Minibinder mutants against a DUF3408 domain-containing protein from Bacteroidales

Target sequence: MEQKKKATGGKNTPKRRKSRITLEEYRDKYLQVPRITNRKPVFVSEEVRDELDRIVGNFGKRGMSASGFIENLLRLHLDAHEKNFEEWRKL

Starting design: GEAQREAILRPFLRDLARDLGDFADLVEEQSGPELGDRALASLGEMLIDVFESAGSPLAVRLLREALAEEARRRQ

Co-folded model of the target and the binder:
């Protein structure tokens, strides 16, 4: 993997928006199909949902969906902030 | 009290927005900036709806702030 850090124009221009994480790392963290039980619906328009499922499905493991992505995202960050949310329960 | 609730929610919601921004960056890398922007906006709205359904106007407000910050970073 080549890394270019200099801003330039022309033929050797590095990407101005360099990703802060590789696709491989992101896929492993968030884009594998989770096991979900006892689902509760989230409501967005049909058009938004279809677009998200298409986008997420293109980058994730086979069968990945927007709902699976949101599950992975929230689960990981709720786990990472578990101690802080223990303090929340005491309020 | 309320200051403590905000102090707990803000870093959590900023982490969520940052990770959505990371996904948008990856989408942009593969498919162009327009799709990256739409990915961030649409995932952001889906995430906002989670917290709206939970009845947390504080979380909605903080998440909208974090998503706007992330959109500005991407510009």
């Amino acid at each position: 993997m080549e890394q270019k850090k200099k801003a330039t124009g022309g033929k050797n221009t590095p990407k101005r928006r360099k990703s802060r994480i590789t696709l491989e790392e992101y896929r492993d963290k968030y884009l594998q199909v989770p096991r979900i039980t006892n689902r509760k619906p989230v409501f967005v328009s049909e058009e938004v949902r279809d677009e998200l499922d298409r986008i997420v499905g293109n980058f994730g493991k086979r069968g990945m969906s927007a709902s699976g992505f949101i599950e992975n995202l929230l689960r990981l960050h709720l786990d990472a902030h578990e101690k802080n949310f223990e303090e929340w329960r005491k309020l | 009290g309320e200051a403590q609730r905000e102090a707990i929610l803000r870093p959590f919601l900023r982490d969520l927005a940052r990770d959505l921004g990371d996904f948008a960056d990856l989408v942009e890398e593969q498919s162009g900036p327009e799709l990256g922007d739409r990915a961030l906006a649409s995932l952001g709205e889906m995430l906002i709806d989670v917290f709206e359904s939970a009845g947390s106007p504080l979380a909605v407000r903080l998440l909208r702030e974090a998503l706007a910050e992330e959109a500005r970073r991407r510009q």

Every structure and binding outcome here is a computed prediction, with no experimental measurement behind it.

The 75-residue binder has three helices. Helix 1 runs from the target's Trp88 and Phe85, past His77 and Tyr26, to the loop around Arg20. Helix 2 lies against the target's Ile55, Leu52, Ile70 and Val42, while helix 3 reaches Arg20. Each mutant is built from, and compared with, the working design, meaning the best so far.

1. Problem: What does V50Q do in helix 2? Solution: The mutant comes out far behind in the prediction. Binder Val50 rests against target Val42, and with glutamine no reliable complex emerges. A longer, polar side chain probably suits this nonpolar spot poorly.

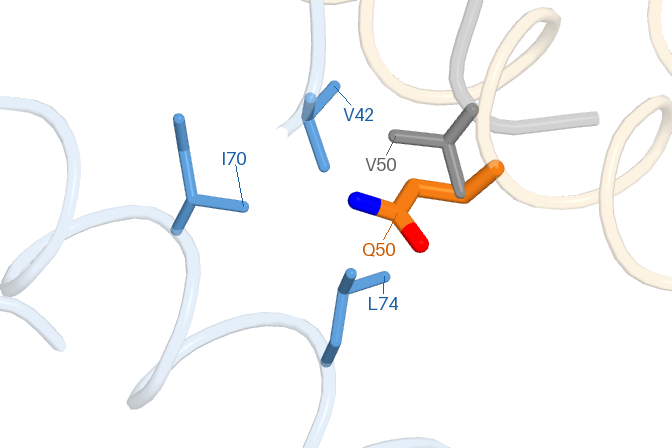
V50Q beside target Val42, Ile70 and Leu74, with the old side chain gray, the new orange and target residues blue. Each close-up shows one of several predicted models, with close polar atoms joined by dashes; only those that persist from model to model count as bonds in the text.

2. Problem: How does L9M fare in helix 1? Solution: Predicted binding is about unchanged. Binder Leu9 touches target Phe85 and Trp88, whereas methionine keeps only Phe85. The Trp88 contact seems dispensable at this position.

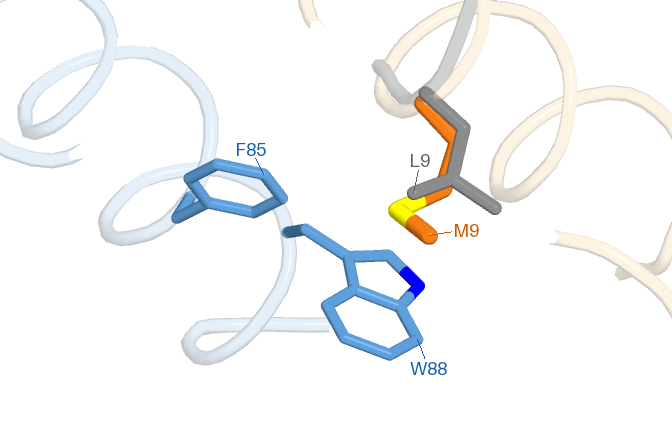
L9M beside target Phe85 and Trp88.

3. Problem: What follows from E29S in helix 1 with E70Y in helix 3? Solution: The modelled interaction gets much weaker. Binder Glu29 hydrogen-bonds to target Ser19, and binder Glu70 forms a salt bridge with target Arg20. The mutant cannot be placed with confidence. Losing these polar links may be why, though neither mutation is tested alone.

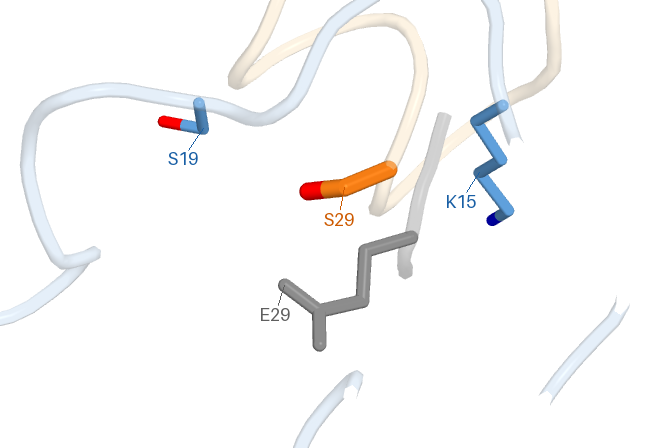
E29S beside target Lys15 and Ser19.

4. Problem: What about E28D with E29Q, late in helix 1? Solution: The mutant scores about level. Binder Asp28 grazes target Arg16, while Gln29 trades the hydrogen bond to target Ser19 for faint contacts along that loop. That bond appears inessential.

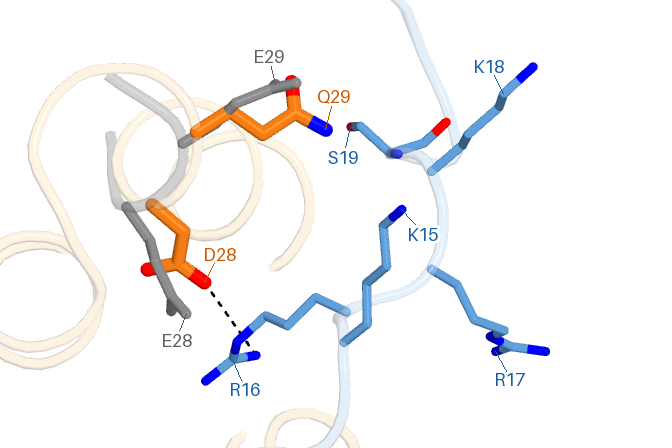
E28D and E29Q beside target Lys15 through Ser19.

5. Problem: Does L26I in helix 1 matter? Solution: The prediction hardly moves. Isoleucine, branched nearer the backbone, keeps target Leu23 and Tyr26 but exchanges Ser19, Ile21 and Thr22 for Phe59, apparently an even trade.

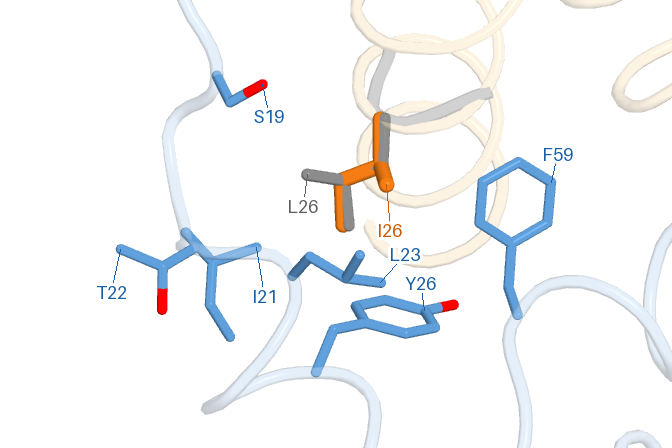
L26I among target Ser19, Ile21, Thr22, Leu23, Tyr26 and Phe59.

6. Problem: What does L43T do in helix 2? Solution: It is predicted to strengthen binding and joins the working design. The smaller, more polar threonine touches target Leu52 and Phe69, just as leucine does. Elsewhere, binder Asp25 leaves target Ser19 and binder Asp49 leaves target Phe43. These contacts do not explain the gain.

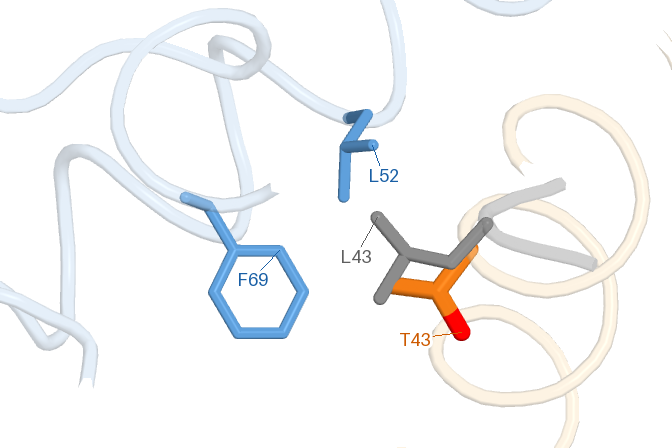
L43T beside target Leu52 and Phe69.

7. Problem: How do D15G and L26F fare in helix 1? Solution: The mutant scores far below the working design. Beforehand, binder Asp15 hydrogen-bonds to target His81, and binder Leu26 meets target Thr22, Leu23 and Tyr26. Afterwards, no dependable arrangement is found. Glycine may loosen the helix, or phenylalanine may crowd its neighbours.

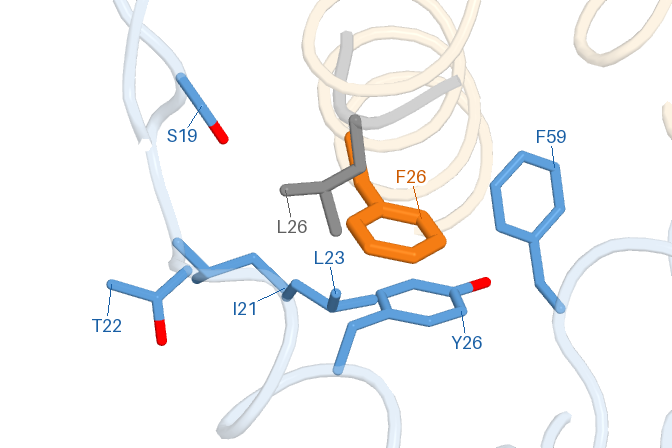
L26F with target residues including Thr22, Leu23 and Tyr26.

8. Problem: What happens with D15L in helix 1 and E45K in helix 2? Solution: The pair is predicted to weaken binding. Binder Leu15 touches target His81 but cannot make aspartate's hydrogen bond. Binder Lys45 reverses a charge while staying against target Val48, and binder Phe23 loses target Phe69. The missing bond is a plausible cause, but is not isolated.

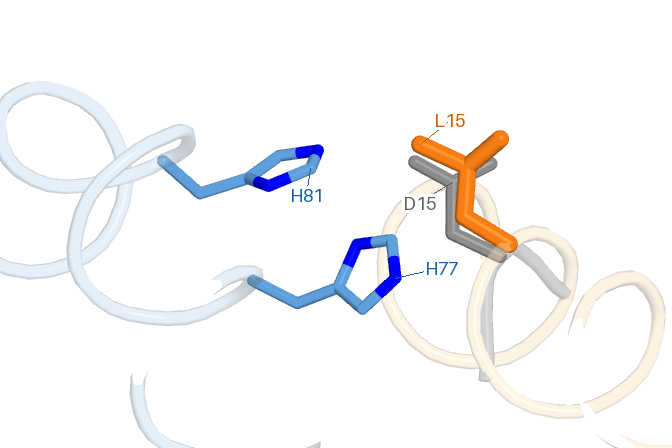
D15L beside target His77 and His81.

9. Problem: What comes of D19T with L20V, midway along helix 1? Solution: The mutant comes out ahead in the prediction, and both mutations are kept. Binder Thr19 retains hydrogen bonds to target His77 and, through its backbone, Tyr26. It loses the bond to target Tyr30 but adds packing against Tyr26. Binder Val20 withdraws from target Phe69 and only brushes Leu73 and Tyr26. Threonine's methyl group and lack of charge may suit these aromatic surroundings, though the credit belongs to the pair.

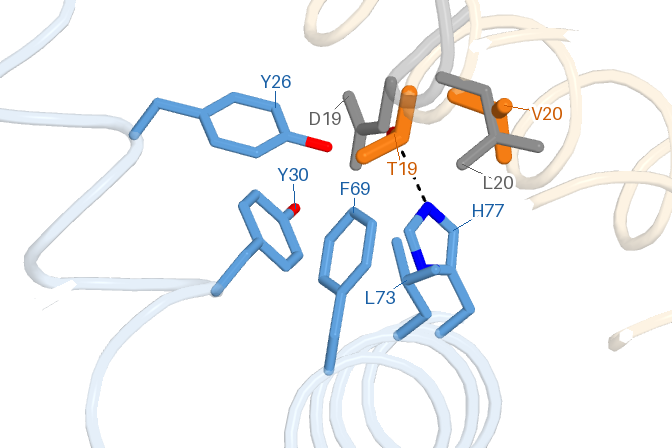
D19T and L20V among target Tyr26, Tyr30, Phe69, Leu73 and His77.

10. Problem: What do D25Q and E29H do in helix 1? Solution: Modelled binding stays much the same. Binder Gln25 gains a hydrogen bond to the backbone of target Arg17, while His29 gives up glutamate's bond to the backbone of target Ser19. The changes may cancel, or both may matter little.

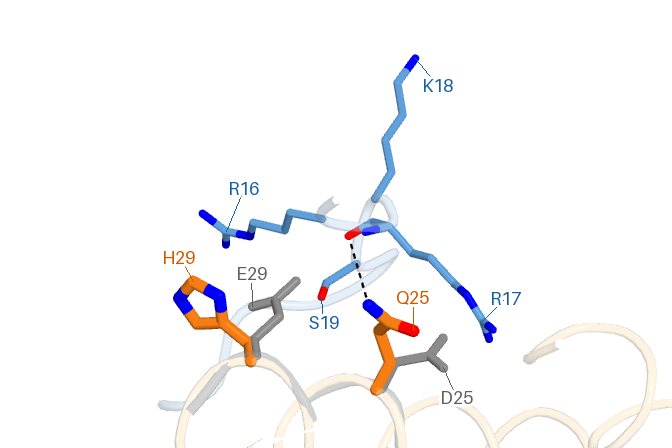
D25Q and E29H beside target Arg16 through Ser19.

11. Problem: How does Q4I in helix 1 combine with L47Y in helix 2? Solution: Predicted binding weakens sharply. Binder Gln4 lies against target Leu91, and binder Leu47 against target Ile70 and Leu74, but the mutant's placement is uncertain. Tyrosine may be too bulky for that aliphatic patch, although Q4I could contribute.

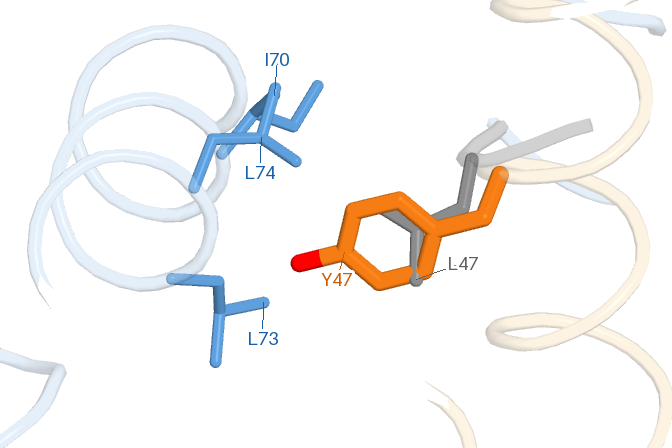
L47Y beside target Ile70, Leu73 and Leu74.

12. Problem: What about F23W in helix 1 with T43R in helix 2? Solution: The mutant falls far behind in the prediction. Binder Phe23 nestles among target Tyr26, Leu31, Ile55, Val56 and Phe69, and binder Thr43 meets target Leu52 and Phe69. The mutant yields no trustworthy complex. Either larger side chain could overfill this hydrophobic region, and arginine could also bury a charge.

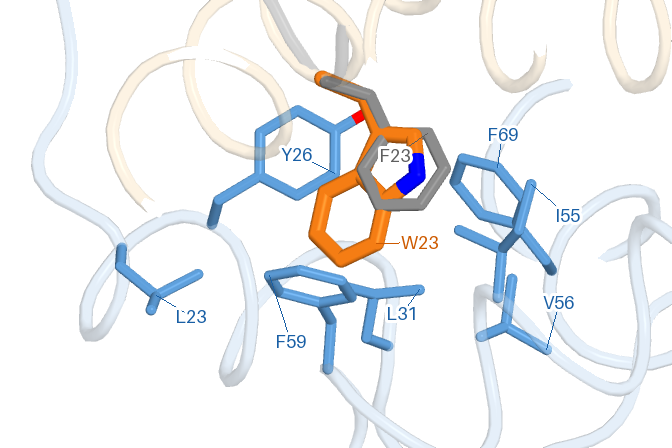
F23W laid onto the earlier design's pose, with target residues including Tyr26, Ile55 and Phe69.

13. Problem: What follows from Q4E in helix 1 and D49A in helix 2? Solution: The modelled interaction gets stronger, so both enter the working design. Binder Glu4 still touches target Leu91. Binder Ala49 only skims target Val42, Phe43 and Val44, where aspartate rests on Val44, and binder Met46 loses target Ala66. Removing a charge beside a nonpolar loop may help, but the contacts do not settle which mutation matters.

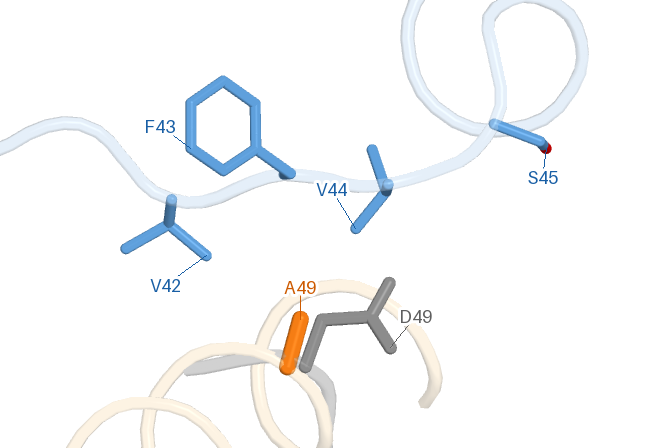
D49A beside target Val42 through Ser45.

14. Problem: How do Q30D and S31T fare at the end of helix 1? Solution: The prediction is roughly a tie. Binder Asp30 keeps target Phe59 but loses Leu23, and binder Thr31 grazes Phe59 as serine does. Binder Phe23 also reaches Phe59, with no evident net benefit.

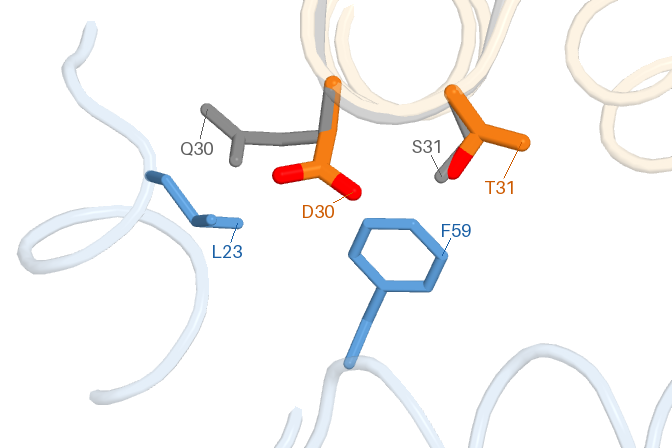
Q30D and S31T beside target Leu23 and Phe59.

15. Problem: What does R5L do early in helix 1? Solution: It scores about even with the working design. Leucine keeps arginine's contact with target Trp88 but not Leu91, while binder Ile8 and Leu9 lose target Glu87 and Trp88 respectively. A positive charge seems unnecessary here.

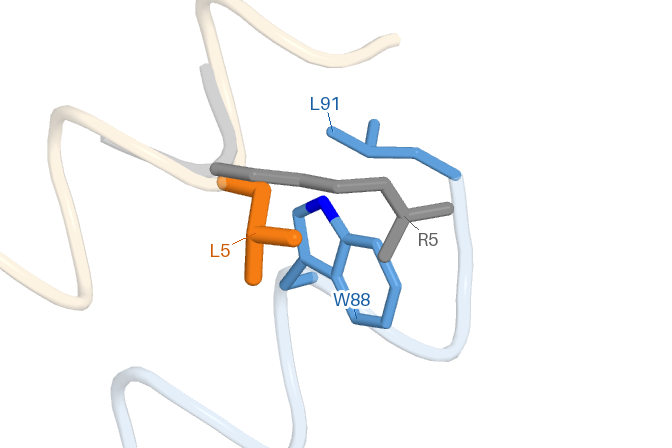
R5L beside target Trp88 and Leu91.

16. Problem: What is the effect of L26V in helix 1? Solution: Predicted binding holds about steady. The shorter valine keeps target Leu23, gains Ile21 and drops Ser19, Thr22 and Tyr26. As with isoleucine, the position appears to accept different aliphatic shapes.

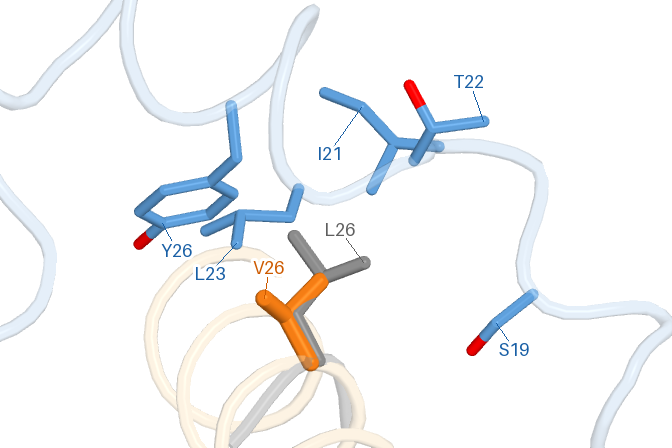
L26V among target Ser19, Ile21, Thr22, Leu23 and Tyr26.

17. Problem: How does D15R fare in helix 1? Solution: It is predicted to weaken binding greatly. Binder Asp15 hydrogen-bonds to target His81 and, through its backbone, His77. With arginine, no convincing bound arrangement appears. This single mutation suggests that a short hydrogen-bond acceptor suits the site, consistent with the glycine and leucine mutants.

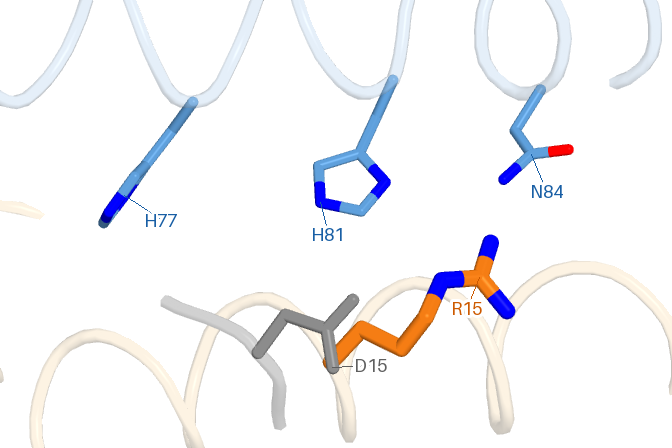
D15R beside target His77, His81 and Asn84.

18. Problem: What happens when S42L accompanies V50Q in helix 2? Solution: The mutant scores below the working design. Binder Leu42 adds target Val48 and Glu51 to serine's contact with Leu52, and binder Gln50 adds target Ile70 to valine's Val42 and Leu74. Binder Thr43 loses target Leu52. Placing an amide among nonpolar residues may outweigh the added packing, in line with mutant 1, though the effect of S42L is not isolated.

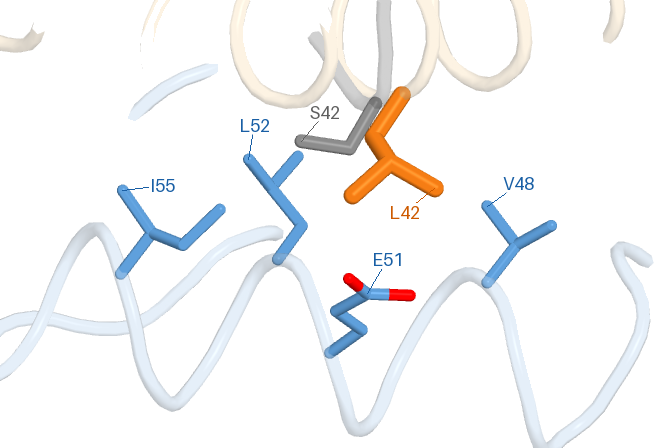
S42L beside target Val48, Glu51, Leu52 and Ile55.

The best design overall is mutant 13, which carries Q4E, D19T, L20V, L43T and D49A. It comes out far ahead of the start in the prediction, with a confidently modelled interface.

Final design: GEAEREAILRPFLRDLARTVGDFADLVEEQSGPELGDRALASTGEMLIAVFESAGSPLAVRLLREALAEEARRRQ

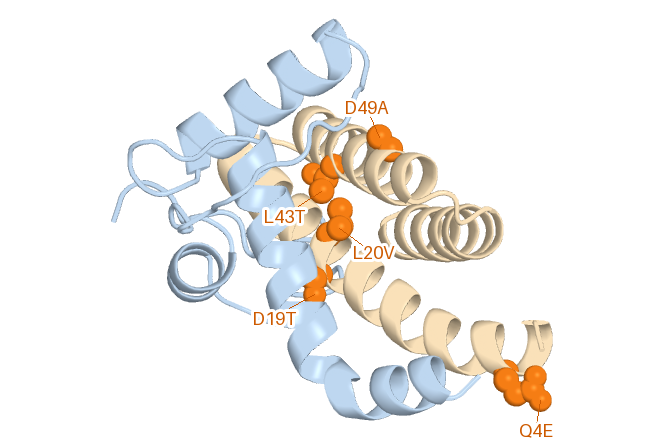
The final complex, with the target pale blue, the binder pale orange and side chains that differ from the start as orange spheres.

The predictions favor a hydrophobic binder face with a few well-placed polar groups. Binder Ile8, Phe12, Leu16 and Met46 supply packing, and Asp22 and Arg38 pair with target Arg20 and Glu51, though none is varied here. Binder Phe23, Leu47 and Val50 cover the target's nonpolar surface, and Asp15 bonds to target His81. Small, uncharged side chains are favored at binder position 43 and, on evidence from paired mutations, at 19, 20 and 49. Binder positions 5, 9, 25, 26 and 28 to 31 tolerate some substitutions without gain.

The predictions argue against arginine at binder position 15 and glutamine at 50. Less certainly, because the mutations come in pairs, they disfavor glycine or leucine at 15, bulkier residues at 23, 26, 43 and 47, and giving up Glu70's salt bridge with target Arg20.